# Substitutions in a minibinder against a PH domain-containing protein

The target is a PH domain-containing protein from Bacteria candidate phyla, or possibly one domain of it.

Target sequence: MFSQGEREEVERWLRNFVTSHAKRESPRVEVVVAAEGPRDGRCYAVRLRLGERSAPSPGEEALELPFAEVAEGRSRMAWCEGLAARVRAMARELGEGGRGERKSA

Starting minibinder sequence: MSEEKRRIARSLLAEAMRLNEELEAGKARDIREAVERIIRLLRRIIEILKGEKDEVEVIAKATVIAHAVRAKYPEFREEAKKVLKELEELQ

Here is the predicted structure of the unmutated complex.
């Protein structure tokens, strides 16, 4: 079980980490991090937004990351590299998606 | 920010990553000295990068290493927390 302060600290790290990598691919992307799951603060839910669009799409499940996994993973380079790759792919898809920037470019 | 500063920051990060890899592999000759050097390298990176958002990858990787120090080396926990706070402010 995580204290409120620990959850806020880990959430802030996660938001910053995801934001940094997402904005490298698409500078205007907004990162949304929320605590979901069993309501005892065990998971974060991550989405990237670009205007009215999001990745994952609203009808799809958010990227869910257990609190303990994030708290431990942020100290491991391999875990962080894996998460960064997923975030960049989401941001790239959002910027390239079938309705978005590709058609307007 | 000058290209020289970017080059220095990346070089400092590469050394910190090498030391962290040695620590993770159990190959460090002197664990205390290695961790102390990592902390000094991270602080130099922070100083060089103040106000610079261009080096997102450097900051992110430095942050990972700082978290590893905080998690694994209790003697250095408070120093690592301070480094993490400063890295967060760069983002």

All structures and outcomes here are computed predictions, and none has been confirmed by experiment.

## The Arg24 edge and binder helix 1

E57D shortens Glu57, a residue on binder helix 3 that forms a salt bridge with target Arg24. Set against the working design (the best so far, initially the starting sequence), the variant is predicted to be an equivalent binder and is not kept. Asp57 only grazes target His21 and Arg24, so retaining the negative charge may matter more than retaining the exact bridge.

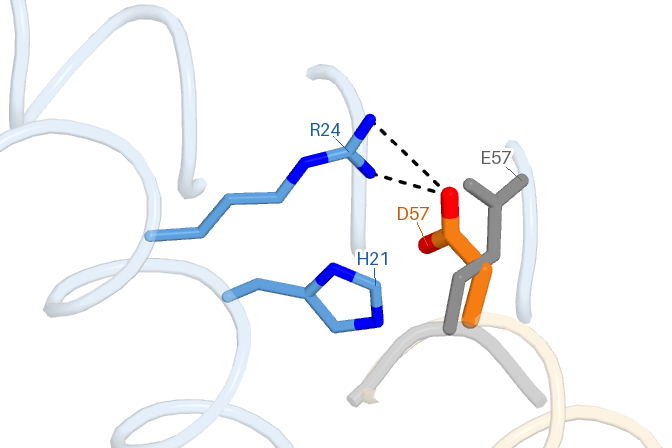
E57D near target His21 and Arg24, with the old side chain gray, the new one orange and target residues blue. Here and below, any dashes link polar atoms that lie close in one sampled model; the discussion ignores those that don't recur across predictions.

N20Y replaces Asn20 on binder helix 1, which has no consistent contact with the target. The variant is modelled as about as good a binder as the working design, which stays unchanged. Tyr20 also fails to engage the target, probably explaining the indifference to a much larger side chain.

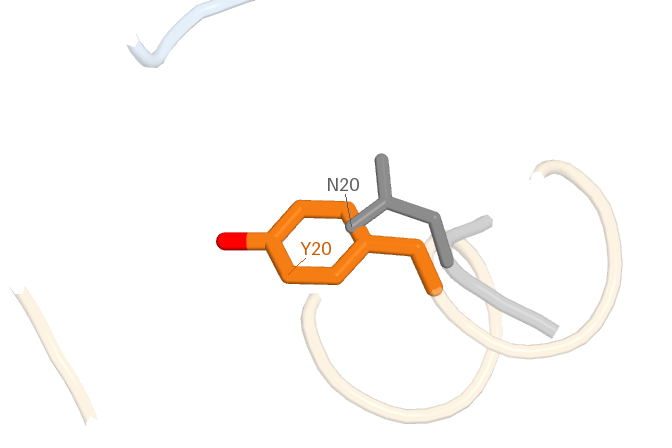
N20Y, with no target residue close enough to be drawn.

## Helix 3 opposite Ser75 and Met77

A71L enlarges binder Ala71, which lightly touches target Ser75. In predicted binding, the advantage goes to the working design. The variant cannot be placed reliably on the target, so its contacts are unknown, but leucine may need more room than this end of helix 3 offers.

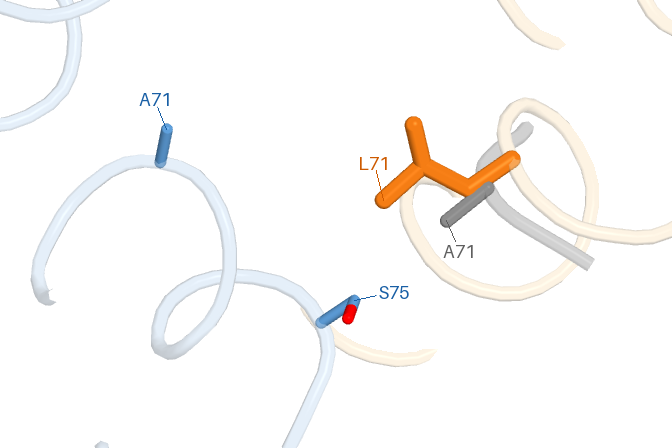
A71L beside target Ala71 and Ser75.

H67Y/A68N/R70Q alters a cluster on helix 3. Binder His67 rests against target Trp13, Arg74 and Ser75, and Ala68 against Ser75, while Arg70 pairs with target Glu9 and lies near the like-charged Arg74. All told, the variant is predicted to bind more weakly. Its position is uncertain, and the effects of added bulk and a lost charge cannot be separated.

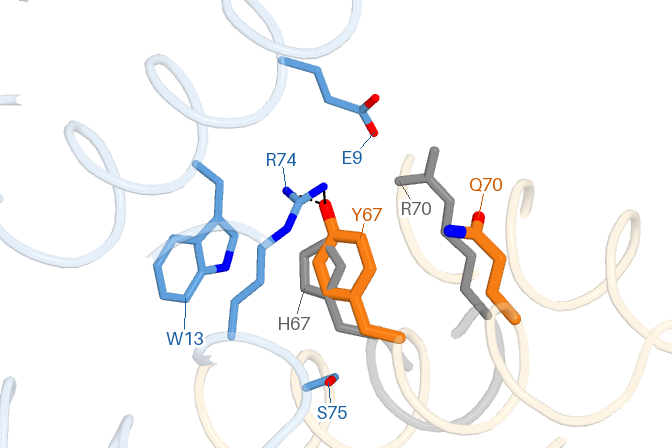
H67Y and R70Q with target Glu9, Trp13, Arg74 and Ser75.

I65V removes a carbon from binder Ile65, which lies against target Met77. With it installed, the binder is expected to perform about equally, and the working design stands. The extra carbon seems dispensable, although the variant's binding geometry is too uncertain to show whether valine keeps the contact.

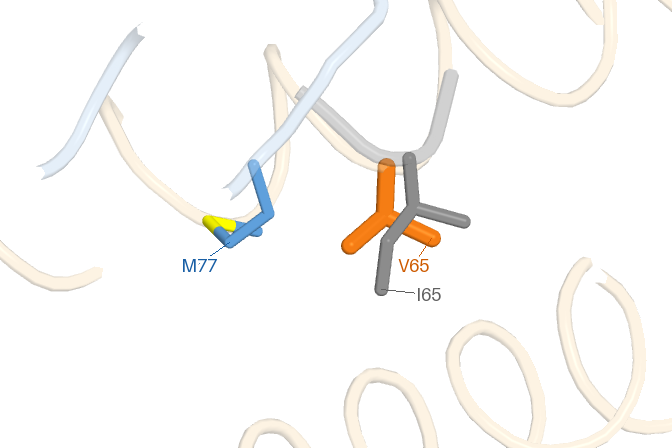
I65V next to target Met77.

A68E puts a long, acidic side chain in place of binder Ala68, which sits against target Ser75. The variant's computed affinity is lower than that of the working design. No dependable arrangement of the complex emerges, and a site that suits a methyl group may have neither room for glutamate nor enough water around its charge.

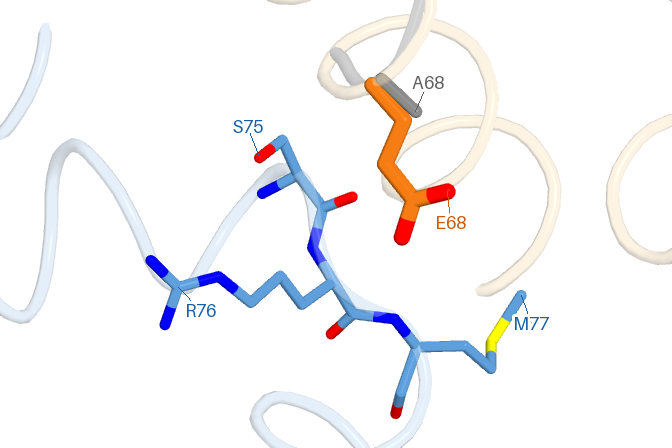
A68E laid onto the earlier design's pose, with target Ser75, Arg76 and Met77.

H67K exchanges binder His67, in contact with target Trp13, Arg74 and Ser75, for lysine. Set against the working design, the variant is a weaker predicted binder. Its placement is unresolved, but a full positive charge close to target Arg74 is a plausible liability.

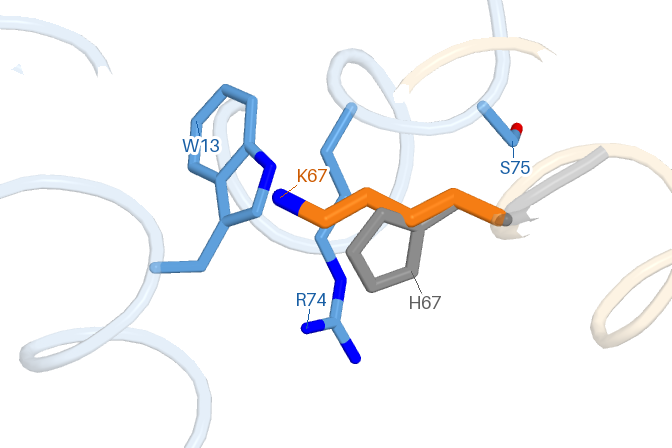
H67K laid onto the earlier design's pose, with target Trp13, Arg74 and Ser75.

## Trp13 and the charged contacts

T63N replaces Thr63 on binder helix 3, which only brushes target Trp13. The variant is predicted to be a better binder and becomes the working design. Asn63 forms a hydrogen bond with Trp13. Its amide extends farther than the threonine hydroxyl, which probably turns a marginal contact into a specific one.

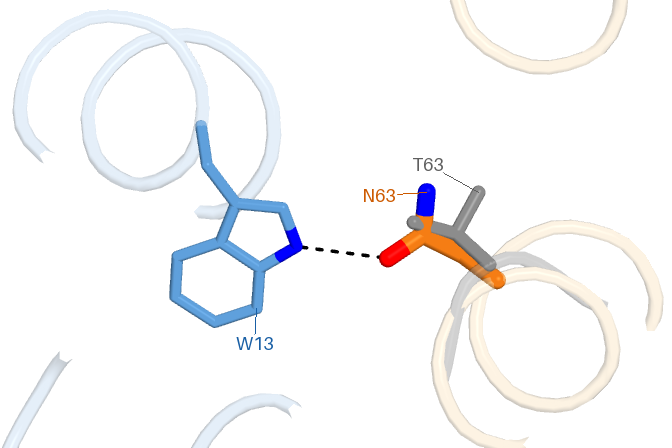
T63N beside target Trp13.

K61L removes the charge of binder Lys61, which in the working design lies along target Met77 and forms a salt bridge with Glu81. Predicted binding favors the working design by a wide margin, and the variant has no well-defined position. Lysine offers both a hydrocarbon stem for the methionine and a charged tip for the glutamate; leucine can presumably supply only the first.

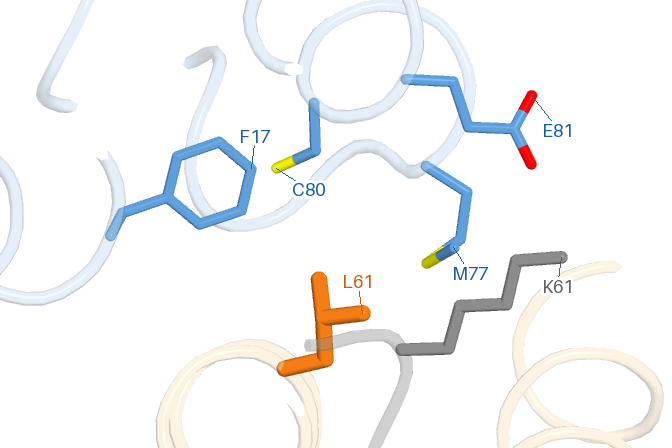
K61L among target Phe17, Met77, Cys80 and Glu81.

E88Q neutralizes Glu88 on binder helix 4, which at this stage makes only glancing contact with target Arg12 and Asn16. Overall, the variant is expected to bind more weakly. Gln88 retains just a faint contact with Asn16, suggesting that attraction to Arg12 helps even without a close salt bridge.

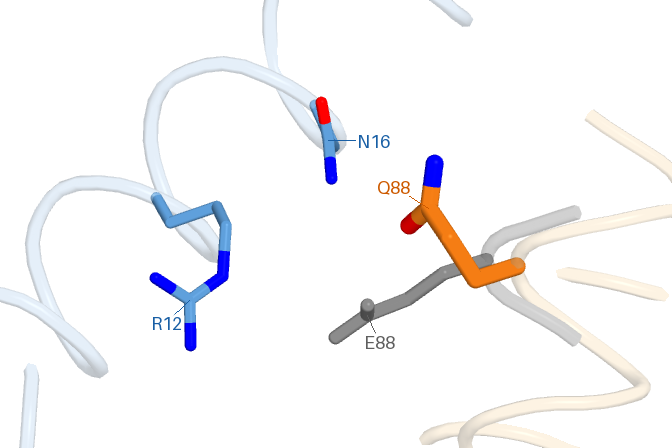
E88Q near target Arg12 and Asn16.

E57Q similarly neutralizes binder Glu57, now in only light contact with target Arg24. The result is modelled as an inferior binder, with an uncertain binding geometry. Because aspartate was tolerated here and glutamine is not, the useful feature appears to be negative charge near the target's arginines.

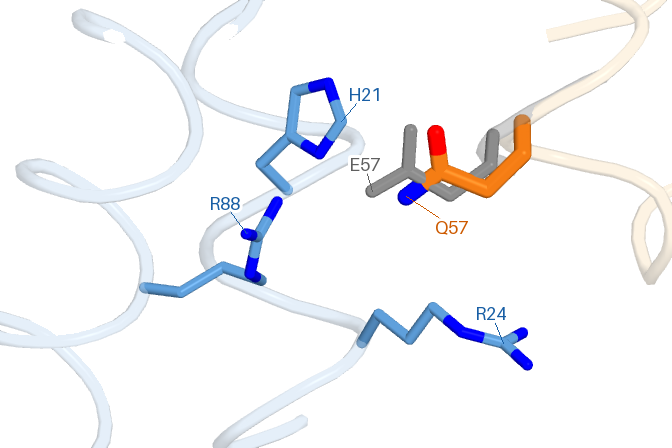
E57Q with target His21, Arg24 and Arg88.

## The packing face of helix 3

V64Y introduces an aromatic ring at binder Val64, which nestles among target Ser75, Arg76, Met77 and Cys80. The variant's predicted affinity is far lower than that of the working design, and no reliable complex is obtained. Valine is already closely surrounded, so tyrosine probably cannot fit without pushing the helix away.

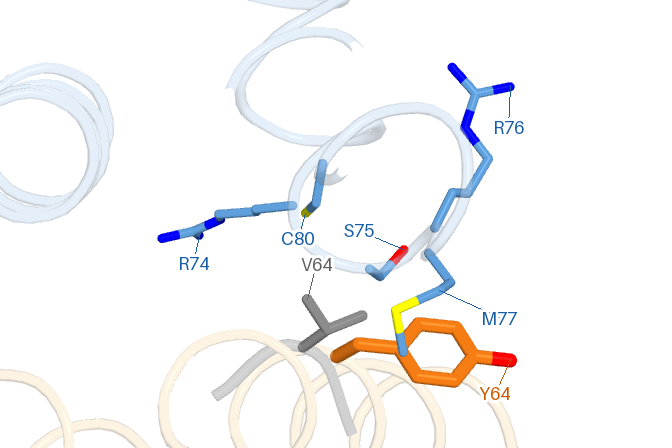
V64Y among target Arg74, Ser75, Arg76, Met77 and Cys80.

A68V adds a branched, nonpolar side chain at binder Ala68, which now just reaches target Ser75. Compared with the working design, the variant is computed to be a much weaker binder, and its position is unclear. Since both valine and glutamate fare poorly here, size is a likelier common cause than charge. A residue with little contact may still have little room to grow.

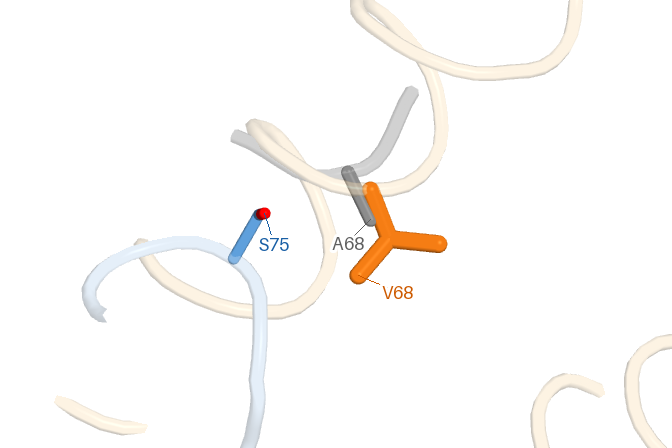
A68V opposite target Ser75.

V56N/I65H/R70Y spans helix 3. Binder Val56 lies against target Ser20, His21 and Arg24, Ile65 grazes Met77, and Arg70 bridges to Glu9 while sitting near Arg74. The variant is predicted to be a far worse binder and cannot be placed with confidence. Polar replacements for nonpolar residues and the loss of a salt bridge could each contribute, but none is isolated.

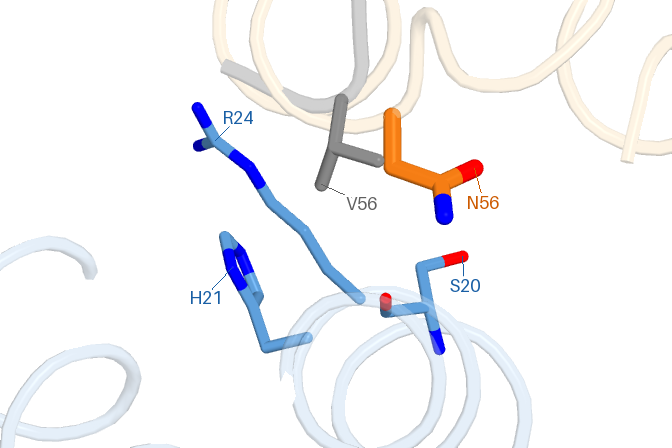
V56N laid onto the earlier design's pose, with target Ser20, His21 and Arg24.

V56I/A60G/K61E changes binder Val56, against target Ser20, His21 and Arg24; Ala60, just touching Phe17 and His21; and Lys61, which meets Met77 and Glu81. In predicted binding, the working design holds a large advantage, and the variant's geometry is undetermined. Charge reversal opposite Glu81 would fit the K61L result, but glycine may also destabilize the helix, and isoleucine may crowd its neighbors.

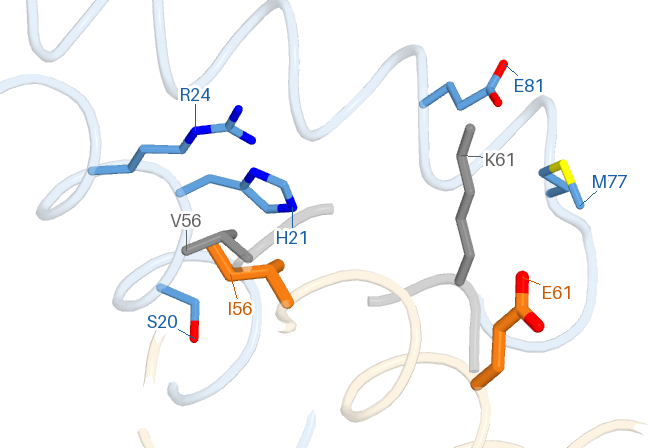
V56I and K61E with target Ser20, His21, Arg24, Met77 and Glu81.

## The Arg74, Phe17 and Arg12 surfaces

H67Q places an amide at binder His67, whose ring contacts target Trp13, Arg74 and Ser75. All told, the variant is predicted to bind far more strongly, and it becomes the working design. Gln67 lies against Arg74 and Ser75 but leaves Trp13, and the salt bridge from binder Arg70 to target Glu9 disappears. These contacts do not explain the gain. A flexible, neutral side chain may simply fit beside Arg74 better than a rigid ring or a charged lysine.

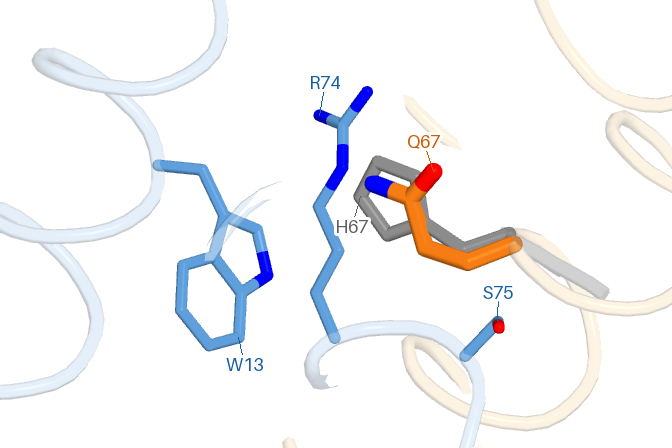
H67Q with target Trp13, Arg74 and Ser75.

M17V/N20Y/A60M involves binder helices 1 and 3. Met17 rests on target Met77, Asn20 has no lasting contact, and Ala60 only skims Phe17 and His21. With these substitutions installed, the binder is expected to be superior, and the variant becomes the working design. Met60 reaches target Phe17, His21, Cys80 and Glu81, whereas Val17 and Tyr20 make no persistent contact, and binder Ile65 loses its contact with Met77. Methionine filling unused space is a plausible explanation, particularly as N20Y alone made little difference earlier, but no variant isolates A60M.

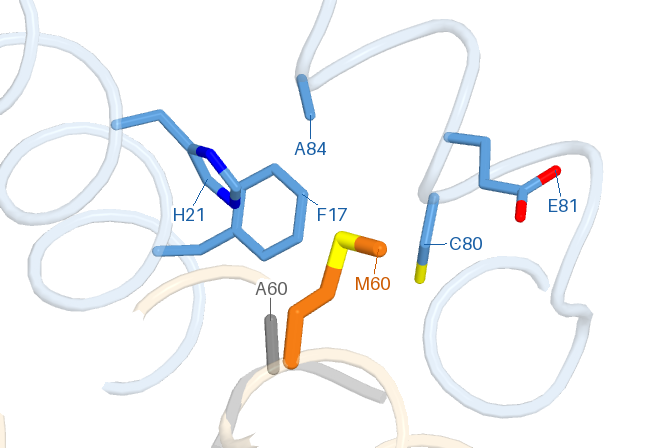
A60M among target Phe17, His21, Cys80, Glu81 and Ala84.

E88Q recurs in this background, where binder Glu88 lies against target Arg12, forms a salt bridge with it and hydrogen-bonds to Asn16. The variant's computed affinity is lower than that of the working design, which is retained. Gln88 keeps only a marginal contact with Asn16. The same outcome in both backgrounds suggests that the carboxylate, rather than side-chain shape, is what counts.

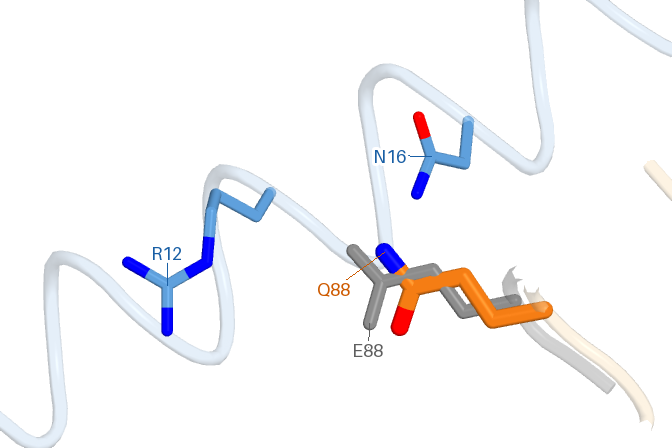
E88Q beside target Arg12 and Asn16.

## The resulting complex

The best design overall is M17V/N20Y/A60M/T63N/H67Q. It is predicted to bind far better than the starting design, and its interface is modelled with confidence.

Final minibinder sequence: MSEEKRRIARSLLAEAVRLYEELEAGKARDIREAVERIIRLLRRIIEILKGEKDEVEVIMKANVIAQAVRAKYPEFREEAKKVLKELEELQ

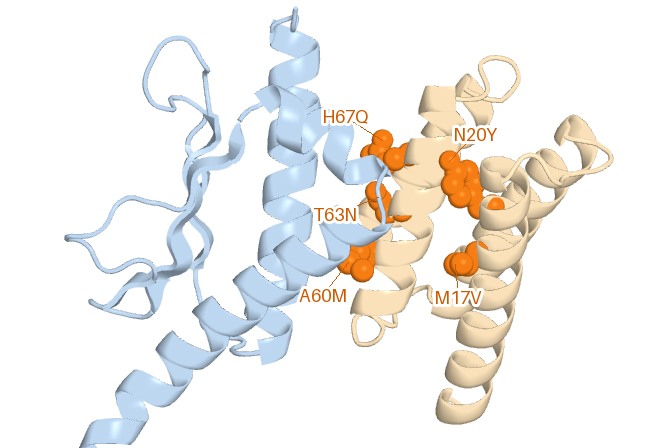
The whole final complex, with the target pale blue, the binder pale orange and side chains that differ from the start as orange spheres.

## What the predictions favor

Binder helix 3 carries most of the interface, and the predictions favor nonpolar side chains sized to their sites. Val64 fits among target Ser75, Arg76, Met77 and Cys80. The longer Met60 extends toward Phe17, His21, Cys80 and Glu81, and Val56 covers Ser20, His21 and Arg24, although positions 56 and 60 were changed only in combinations.

Neutral amides are favored at binder position 63, where asparagine hydrogen-bonds to target Trp13, and at position 67, where glutamine lies beside Arg74 and Ser75. Complementary charges surround these contacts: binder Lys61 pairs with target Glu81, an acid at position 57 faces Arg24 and Arg88, and Glu88 on helix 4 engages Arg12 and Asn16. The bridge from binder Arg70 to target Glu9 appears dispensable, and the single substitutions tried at binder positions 20 and 65 make little difference.

The predictions disfavor an aromatic ring at binder position 64, enlarging the alanines at 68 and 71, placing lysine at 67, and removing the charge at 57, 61 or 88.